# Designing a binder for a DUF5753 protein

The target is a DUF5753 domain-containing protein from Nonomuraea.

Target sequence: MAVAVTPVQARVAFGTRARLTERLAAEKDARRAILAALFPVDPEAPAAERARVSAQARAHLRALRERGELRDSVDVLMTHAVRAELGERGWDHPWPPPPPTAPHSGRWPGSVDRAWPEVIPMRIPPELAERLQAGCVHVSMPAIVEIRALREANPGPLTPRDGAIYERYQELAAKVITPGDVLRAAVDRALATG

Starting binder sequence: DDDDDDDDSSHYILEKAIKKAIKILIKYFLKDKKKFLKKAKKNDGSDDDDSDEKELISLIRRYGRAFLLVFKSVFEKFEKQ

The two are predicted to dock like this:
């Protein structure tokens, strides 16, 4: 099986890393109990036998993780949470190619700059990362196009002093869903299952 | 004449694996419960009893799921004889 993964980061609220650690603790203890009970280490056994038992243990844990029964790392937990989040949104499918004008990395038009003091790095399957990005683009592009037109017609920063134009910008900005927004929702989902 | 019974050997190994897994999980659950109770005592005089109850229920739920996973894993391993 290919080991390809895509690194992504969720920017999240203060205290989120600690809550994830607590969420994972029972999963890691279950892993330890399984290994101790089913794959005990015999230091007196020949090296080839120890290697065989280790390979069996790794295969067993891999199967549990693939079935979603053991979620003992941020990567595994978040892979399942992101997939469930995309599934609920109807986004867990192949998408048409994004238009050339789609935003890439960095700040998306209309996104609100809110301080998110913690970073949760994770590695998820490439097709899942692609669907996350494509879903956000597909849903947000109509609003992004209007935001770009509005800003071109109204050069300079928009402030509440601009009245109806500013209110229209706010309305459009609320329709923009970034990958960060979805990843934060997925983190909330992961924490709610524990 | 039938002193070497494969069924007895398999049953003993399964029972031993289950006992070991339960012992380990109970140890960790009690450790986490002890940490929770210490934390709750430090917050004595706090009005946040509802939050403490929710945290305890969450802890119990997480280890309940862990026990079920461990039982399933052990039985799957030995069901194939």
């Amino acid at each position: 099986m290919a080991v390809a993964v895509t690194p992504v980061q969720a920017r999240v609220a203060f205290g989120t890393r600690a809550r994830l650690t607590e969420r994972l603790a029972a999963e890691k203890d279950a892993r330890r109990a399984i290994l101790a009970a089913l794959f005990p280490v015999d230091p007196e056994a020949p090296a080839a036998e120890r290697a065989r038992v280790s390979a069996q243990a790794r295969a067993h844990l891999r199967a549990l993780r693939e079935r979603g029964e053991l979620r003992d790392s941020v990567d595994v937990l978040m892979t399942h949470a992101v997939r469930a989040e995309l599934g609920e949104r109807g986004w867990d499918h192949p998408w048409p190619p994004p238009p050339p004008t789609a935003p890439h990395s960095g700040r998306w038009p209309g996104s609100v700059d809110r301080a998110w003091p913690e970073v949760i790095p994770m590695r998820i399957p490439p097709e899942l990362a692609e669907r996350l990005q494509a879903g956000c683009v597909h849903v947000s592009m109509p609003a992004i196009v209007e935001i770009r037109a509005l800003r071109e017609a109204n050069p300079g920063p928009l402030t509440p002093r601009d009245g109806a134009i500013y209110e229209r910008y706010q309305e459009l900005a609320a329709k923009v869903i970034t990958p960060g927004d979805v990843l934060r929702a997925a983190v909330d989902r992961a924490l709610a299952t524990g | 004449d039938d002193d070497d019974d494969d069924d007895d050997s398999s049953h003993y190994i399964l029972e031993k694996a289950i006992k070991k897994a339960i012992k380990i999980l109970i140890k960790y659950f009690l450790k986490d419960k002890k940490k929770f109770l210490k934390k709750a005592k430090k917050n004595d005089g706090s009005d946040d009893d509802d939050s403490d109850e929710k945290e305890l229920i969450s802890l119990i739920r997480r280890y309940g799921r862990a026990f079920l996973l461990v039982f399933k894993s052990v039985f799957e391993k030995f069901e194939k004889q």

All structures and binding changes here are computed predictions, not laboratory measurements.

## The contacts around target Ala33 and Ile34

Problem: Trial 1 makes the mutation A21I in the binder's first helix, where Ala21 only grazes target Ala33 and Ala37. What does a larger side chain do here?

Solution: The predicted effect is strongly negative, and the starting design stays. The variant has no reliable placement on the target. Branched isoleucine probably needs more room than the two helices leave between them.

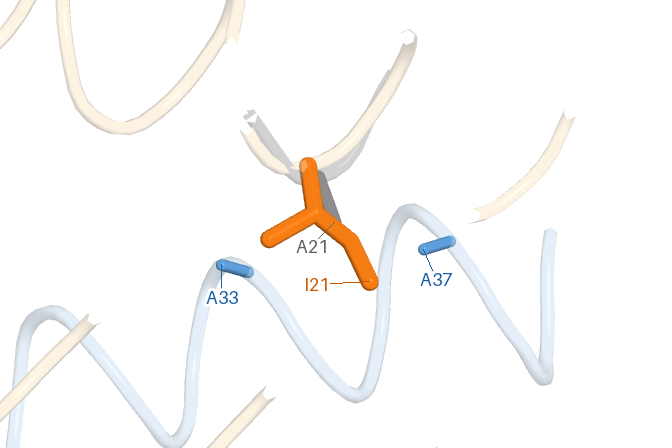
A21I beside target Ala33 and Ala37, with the old side chain in gray, the new one in orange and target residues in blue. Each close-up shows one of several predicted models, with close polar atoms joined by dashes; the discussion ignores those that don't recur across predictions.

Problem: Binder Leu69, in the second helix, rests against target Ile34, Glu69 and Leu70. How does L69S fare in trial 2?

Solution: This variant is predicted to bind far more weakly and is dropped. Its position on the target is uncertain. Small, polar serine likely cannot replace leucine's hydrophobic contact with Ile34 and Leu70.

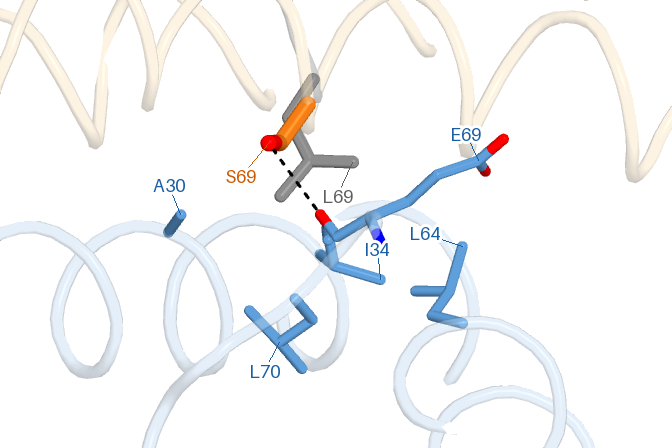
L69S with target Ala30, Ile34, Leu64, Glu69 and Leu70.

Problem: Trial 3 tests V70Y in the same helix. Binder Val70 sits against target Ala30 and Ile34. How does an aromatic ring compare?

Solution: Tyrosine is predicted to destabilize the complex greatly, so valine stays. No dependable bound structure emerges. A plausible reading is that the ring overfills a space suited to a compact side chain.

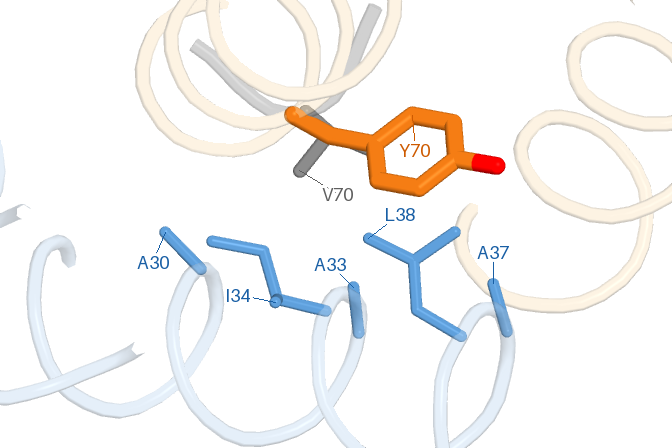
V70Y with target Ala30, Ala33, Ile34, Ala37 and Leu38.

## The surface along the target helix, from Asp29 to Leu38

Problem: In the first helix, binder Tyr28 leans on target Asp29. What follows from Y28M in trial 4?

Solution: Methionine has a negative predicted effect and is not kept. The modelled arrangement is too uncertain to show new contacts. A flexible, nonpolar chain may be a poor neighbor for aspartate, but the contacts do not establish the cause.

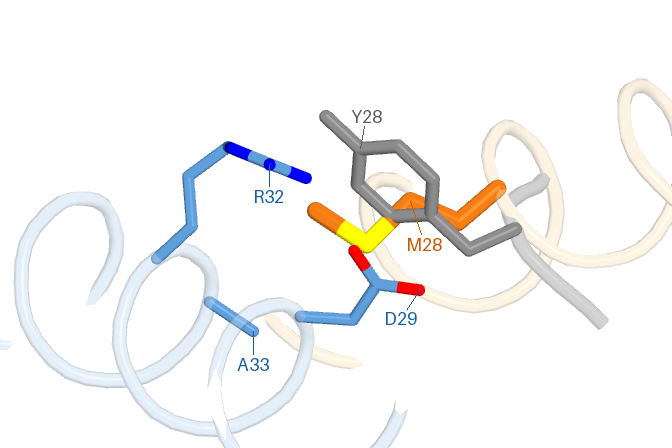
Y28M near target Asp29, Arg32 and Ala33.

Problem: Trial 5 makes V70W, again replacing the binder valine that meets target Ala30 and Ile34. What does tryptophan do?

Solution: The design is predicted to bind much more weakly, and the mutation is discarded. Again the binder cannot be placed reliably. Both aromatic replacements fare badly, which supports the inference that space is limited.

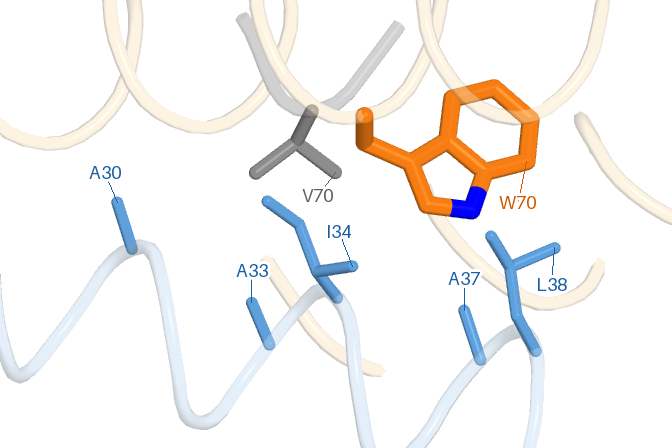
V70W with target Ala30, Ala33, Ile34, Ala37 and Leu38.

Problem: Binder Ala17, in the first helix, touches target Ala37. How does trial 6, A17E, turn out?

Solution: Glutamate is predicted to destabilize the complex, leaving the starting design as the best design so far. There is no trustworthy structure to inspect. The mutation likely brings extra bulk and an unpaired charge to a nonpolar surface.

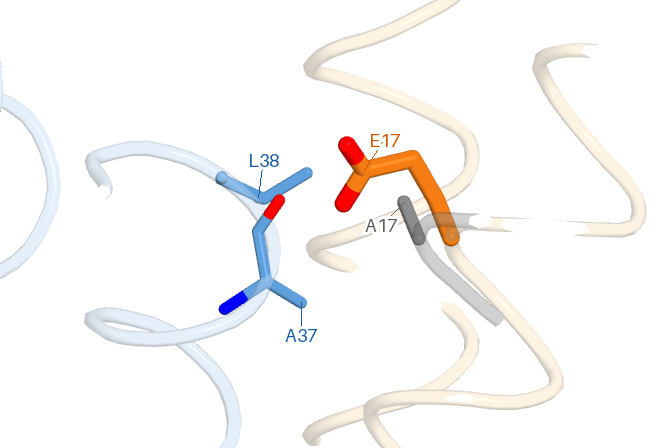
A17E, laid onto the earlier design's pose, with target Ala37 and Leu38.

Problem: Near the end of the second helix, binder Lys77 lies against target Leu38. What is the effect of K77Y in trial 7?

Solution: The predicted effect is positive, and this becomes the best design so far. Tyr77 keeps the Leu38 contact and also reaches target Phe39 and His60. Its ring probably covers this hydrophobic and aromatic patch better than lysine's thin chain. Elsewhere, binder Ser73 gains contact with target Leu64, while binder Ala17 loses Ala37 and binder Lys80 approaches the like-charged target Arg67.

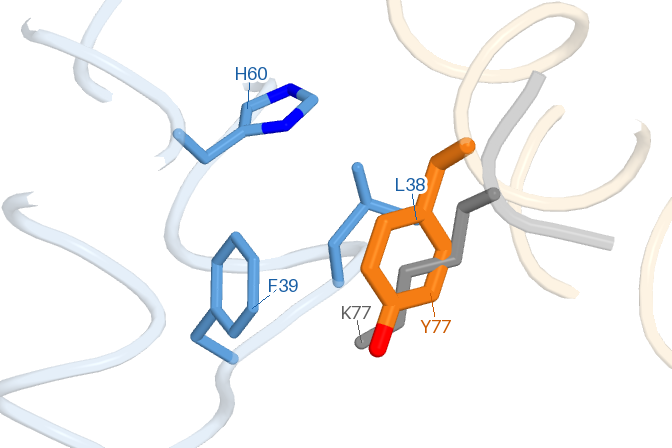
K77Y with target Leu38, Phe39 and His60.

Problem: Trial 8 adds L25F to the design carrying Tyr77. Binder Leu25, in the first helix, touches target Asp29. Does a ring change the picture?

Solution: Predicted binding is about the same, so leucine stays. Phe25 meets target Ala30 instead, and binder Val70 picks up Ala33. However, binder Arg62 loses a hydrogen bond to the backbone of target Glu22, and binder Arg65 nears the like-charged target Arg23. These gains and losses may cancel.

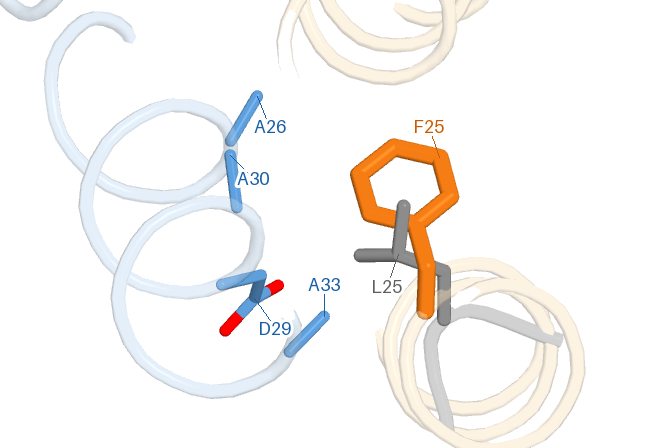
L25F with target Ala26, Asp29, Ala30 and Ala33.

## The target's C-terminus

Problem: Binder Arg61, in the second helix, contacts the target's last residue, Gly194. What happens when trial 9 reverses its charge with R61D?

Solution: The predicted effect is neutral, and the mutation is set aside. Asp61 makes no lasting contact with the target. Chain ends are often mobile, which may be why touching Gly194 seems to count for little.

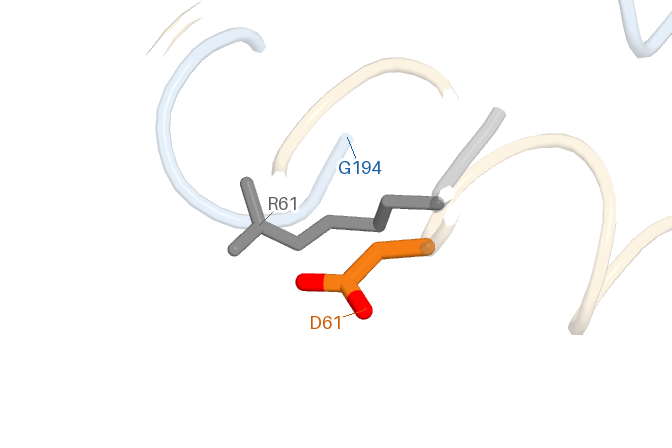
R61D near target Gly194.

Problem: One turn along, binder Arg65 touches target Thr193 and Gly194 and hydrogen-bonds to the Thr193 backbone. What does R65T do in trial 10?

Solution: Little changes in predicted binding, and arginine is retained. The shorter threonine has no consistent partner on the target. Even the hydrogen bond appears dispensable, perhaps because water can readily replace it.

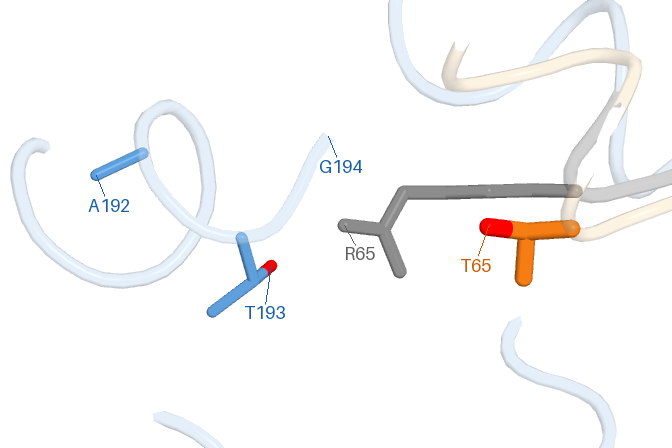
R65T near target Ala192, Thr193 and Gly194.

## The edges of the interface

Problem: In the best design so far, binder Tyr28 contacts target Asp29 and Arg32. How does Y28A compare in trial 11?

Solution: The variant is predicted to bind more tightly and is carried forward, with Tyr77, as the best design so far. Ala28 touches only Asp29. Binder Ala17 regains target Ala37, binder Val70 reaches Ala33, and binder Lys80 no longer sits near Arg67, although binder Arg62 loses its hydrogen bond to the Glu22 backbone.

A short side chain may let the helix settle against the target in a way that neither tyrosine nor methionine allows. Methionine, though, was tested before Tyr77 was present.

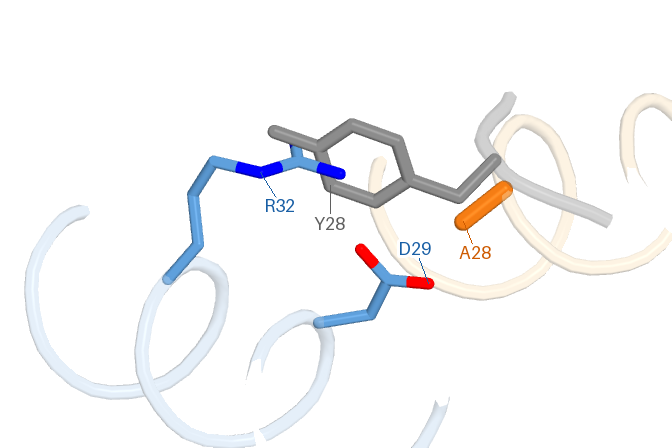
Y28A with target Asp29 and Arg32.

Problem: Binder Phe36, in the first helix, has no regular contact with the target. Does F36Q matter in trial 12?

Solution: It leaves the predicted stability of the complex essentially unchanged and is not adopted. Gln36 also stays clear of the target, which probably explains the result. Binder Arg62 gains a contact with target Glu22, without evident benefit.

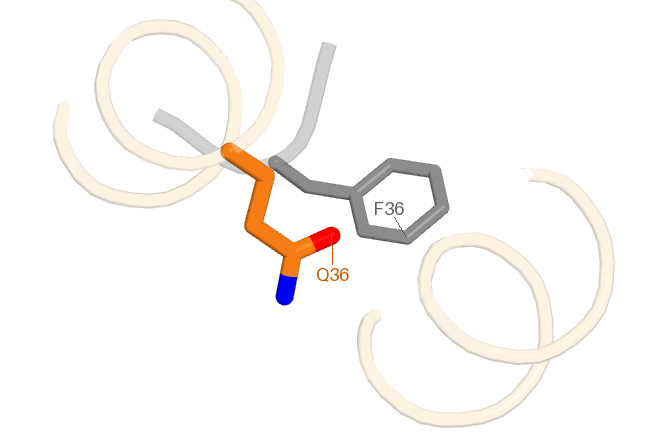
F36Q, with no target residue close enough to be drawn.

Problem: Trial 13 makes F78Y near the end of the second helix, where binder Phe78 meets target Leu38. What does an added hydroxyl do?

Solution: The two versions are predicted to bind about equally, and phenylalanine remains. Tyr78 still touches Leu38, so the shared ring likely supplies the contact.

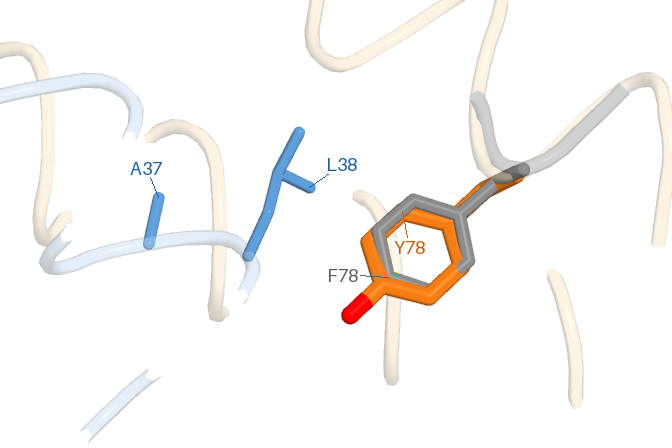
F78Y with target Ala37 and Leu38.

Problem: Binder Lys39, in the first helix, forms a salt bridge with target Glu22. What comes of K39M in trial 14?

Solution: There is no appreciable predicted effect, so lysine stays. Met39 loses the bridge and finds no other persistent contact. Salt bridges at an edge often add little, because pairing the charges costs them favorable interactions with water.

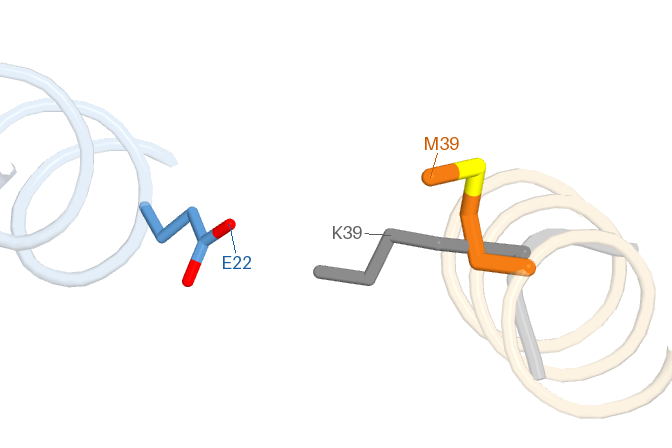
K39M near target Glu22.

Problem: Binder Glu76, in the second helix, forms a salt bridge with target Arg67 but also lies near the negative target Glu69. How does the shorter side chain of E76D fare in trial 15?

Solution: Predicted binding holds roughly level, and glutamate is kept. Asp76 engages neither residue consistently. Losing an attraction and a repulsion together may leave little net change.

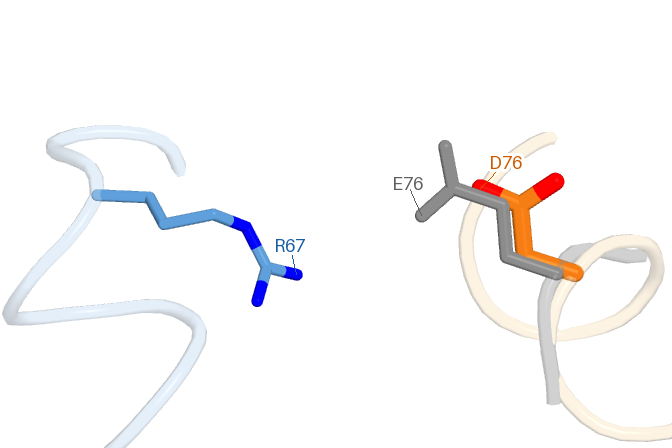
E76D near target Arg67.

## The interface as a whole

The best design overall carries K77Y and Y28A. It is predicted to bind far more tightly than the starting design, with a confidently modelled interface.

Final binder sequence: DDDDDDDDSSHYILEKAIKKAIKILIKAFLKDKKKFLKKAKKNDGSDDDDSDEKELISLIRRYGRAFLLVFKSVFEYFEKQ

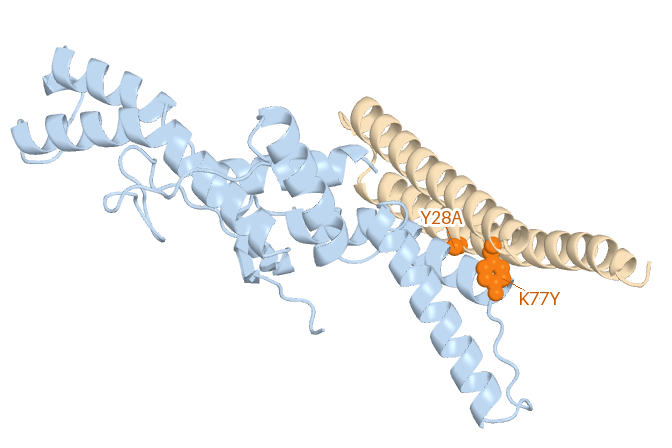
The final complex, with the target in pale blue, the binder in pale orange and side chains that differ from the start as orange spheres.

The predictions favor two binder helices closely fitted to the target's nonpolar surface from Ala30 to Leu38. They favor alanine at binder positions 17, 21 and 28, compact valine at 70, and hydrophobic leucine at 69 against target Glu69 and Leu70. At binder position 77, they favor a tyrosine ring spanning target Leu38, Phe39 and His60.

In the final model, binder Tyr63 and Ser73 hydrogen-bond to target Asp29 and His60, and binder Lys72 pairs with target Glu69, though no trial tests these. Binder positions 25, 36, 39, 61, 65, 76 and 78 each tolerate the one substitution tried.

The predictions argue against added bulk at binder positions 21 and 70, glutamate at 17, methionine at 28, and a small polar side chain at 69.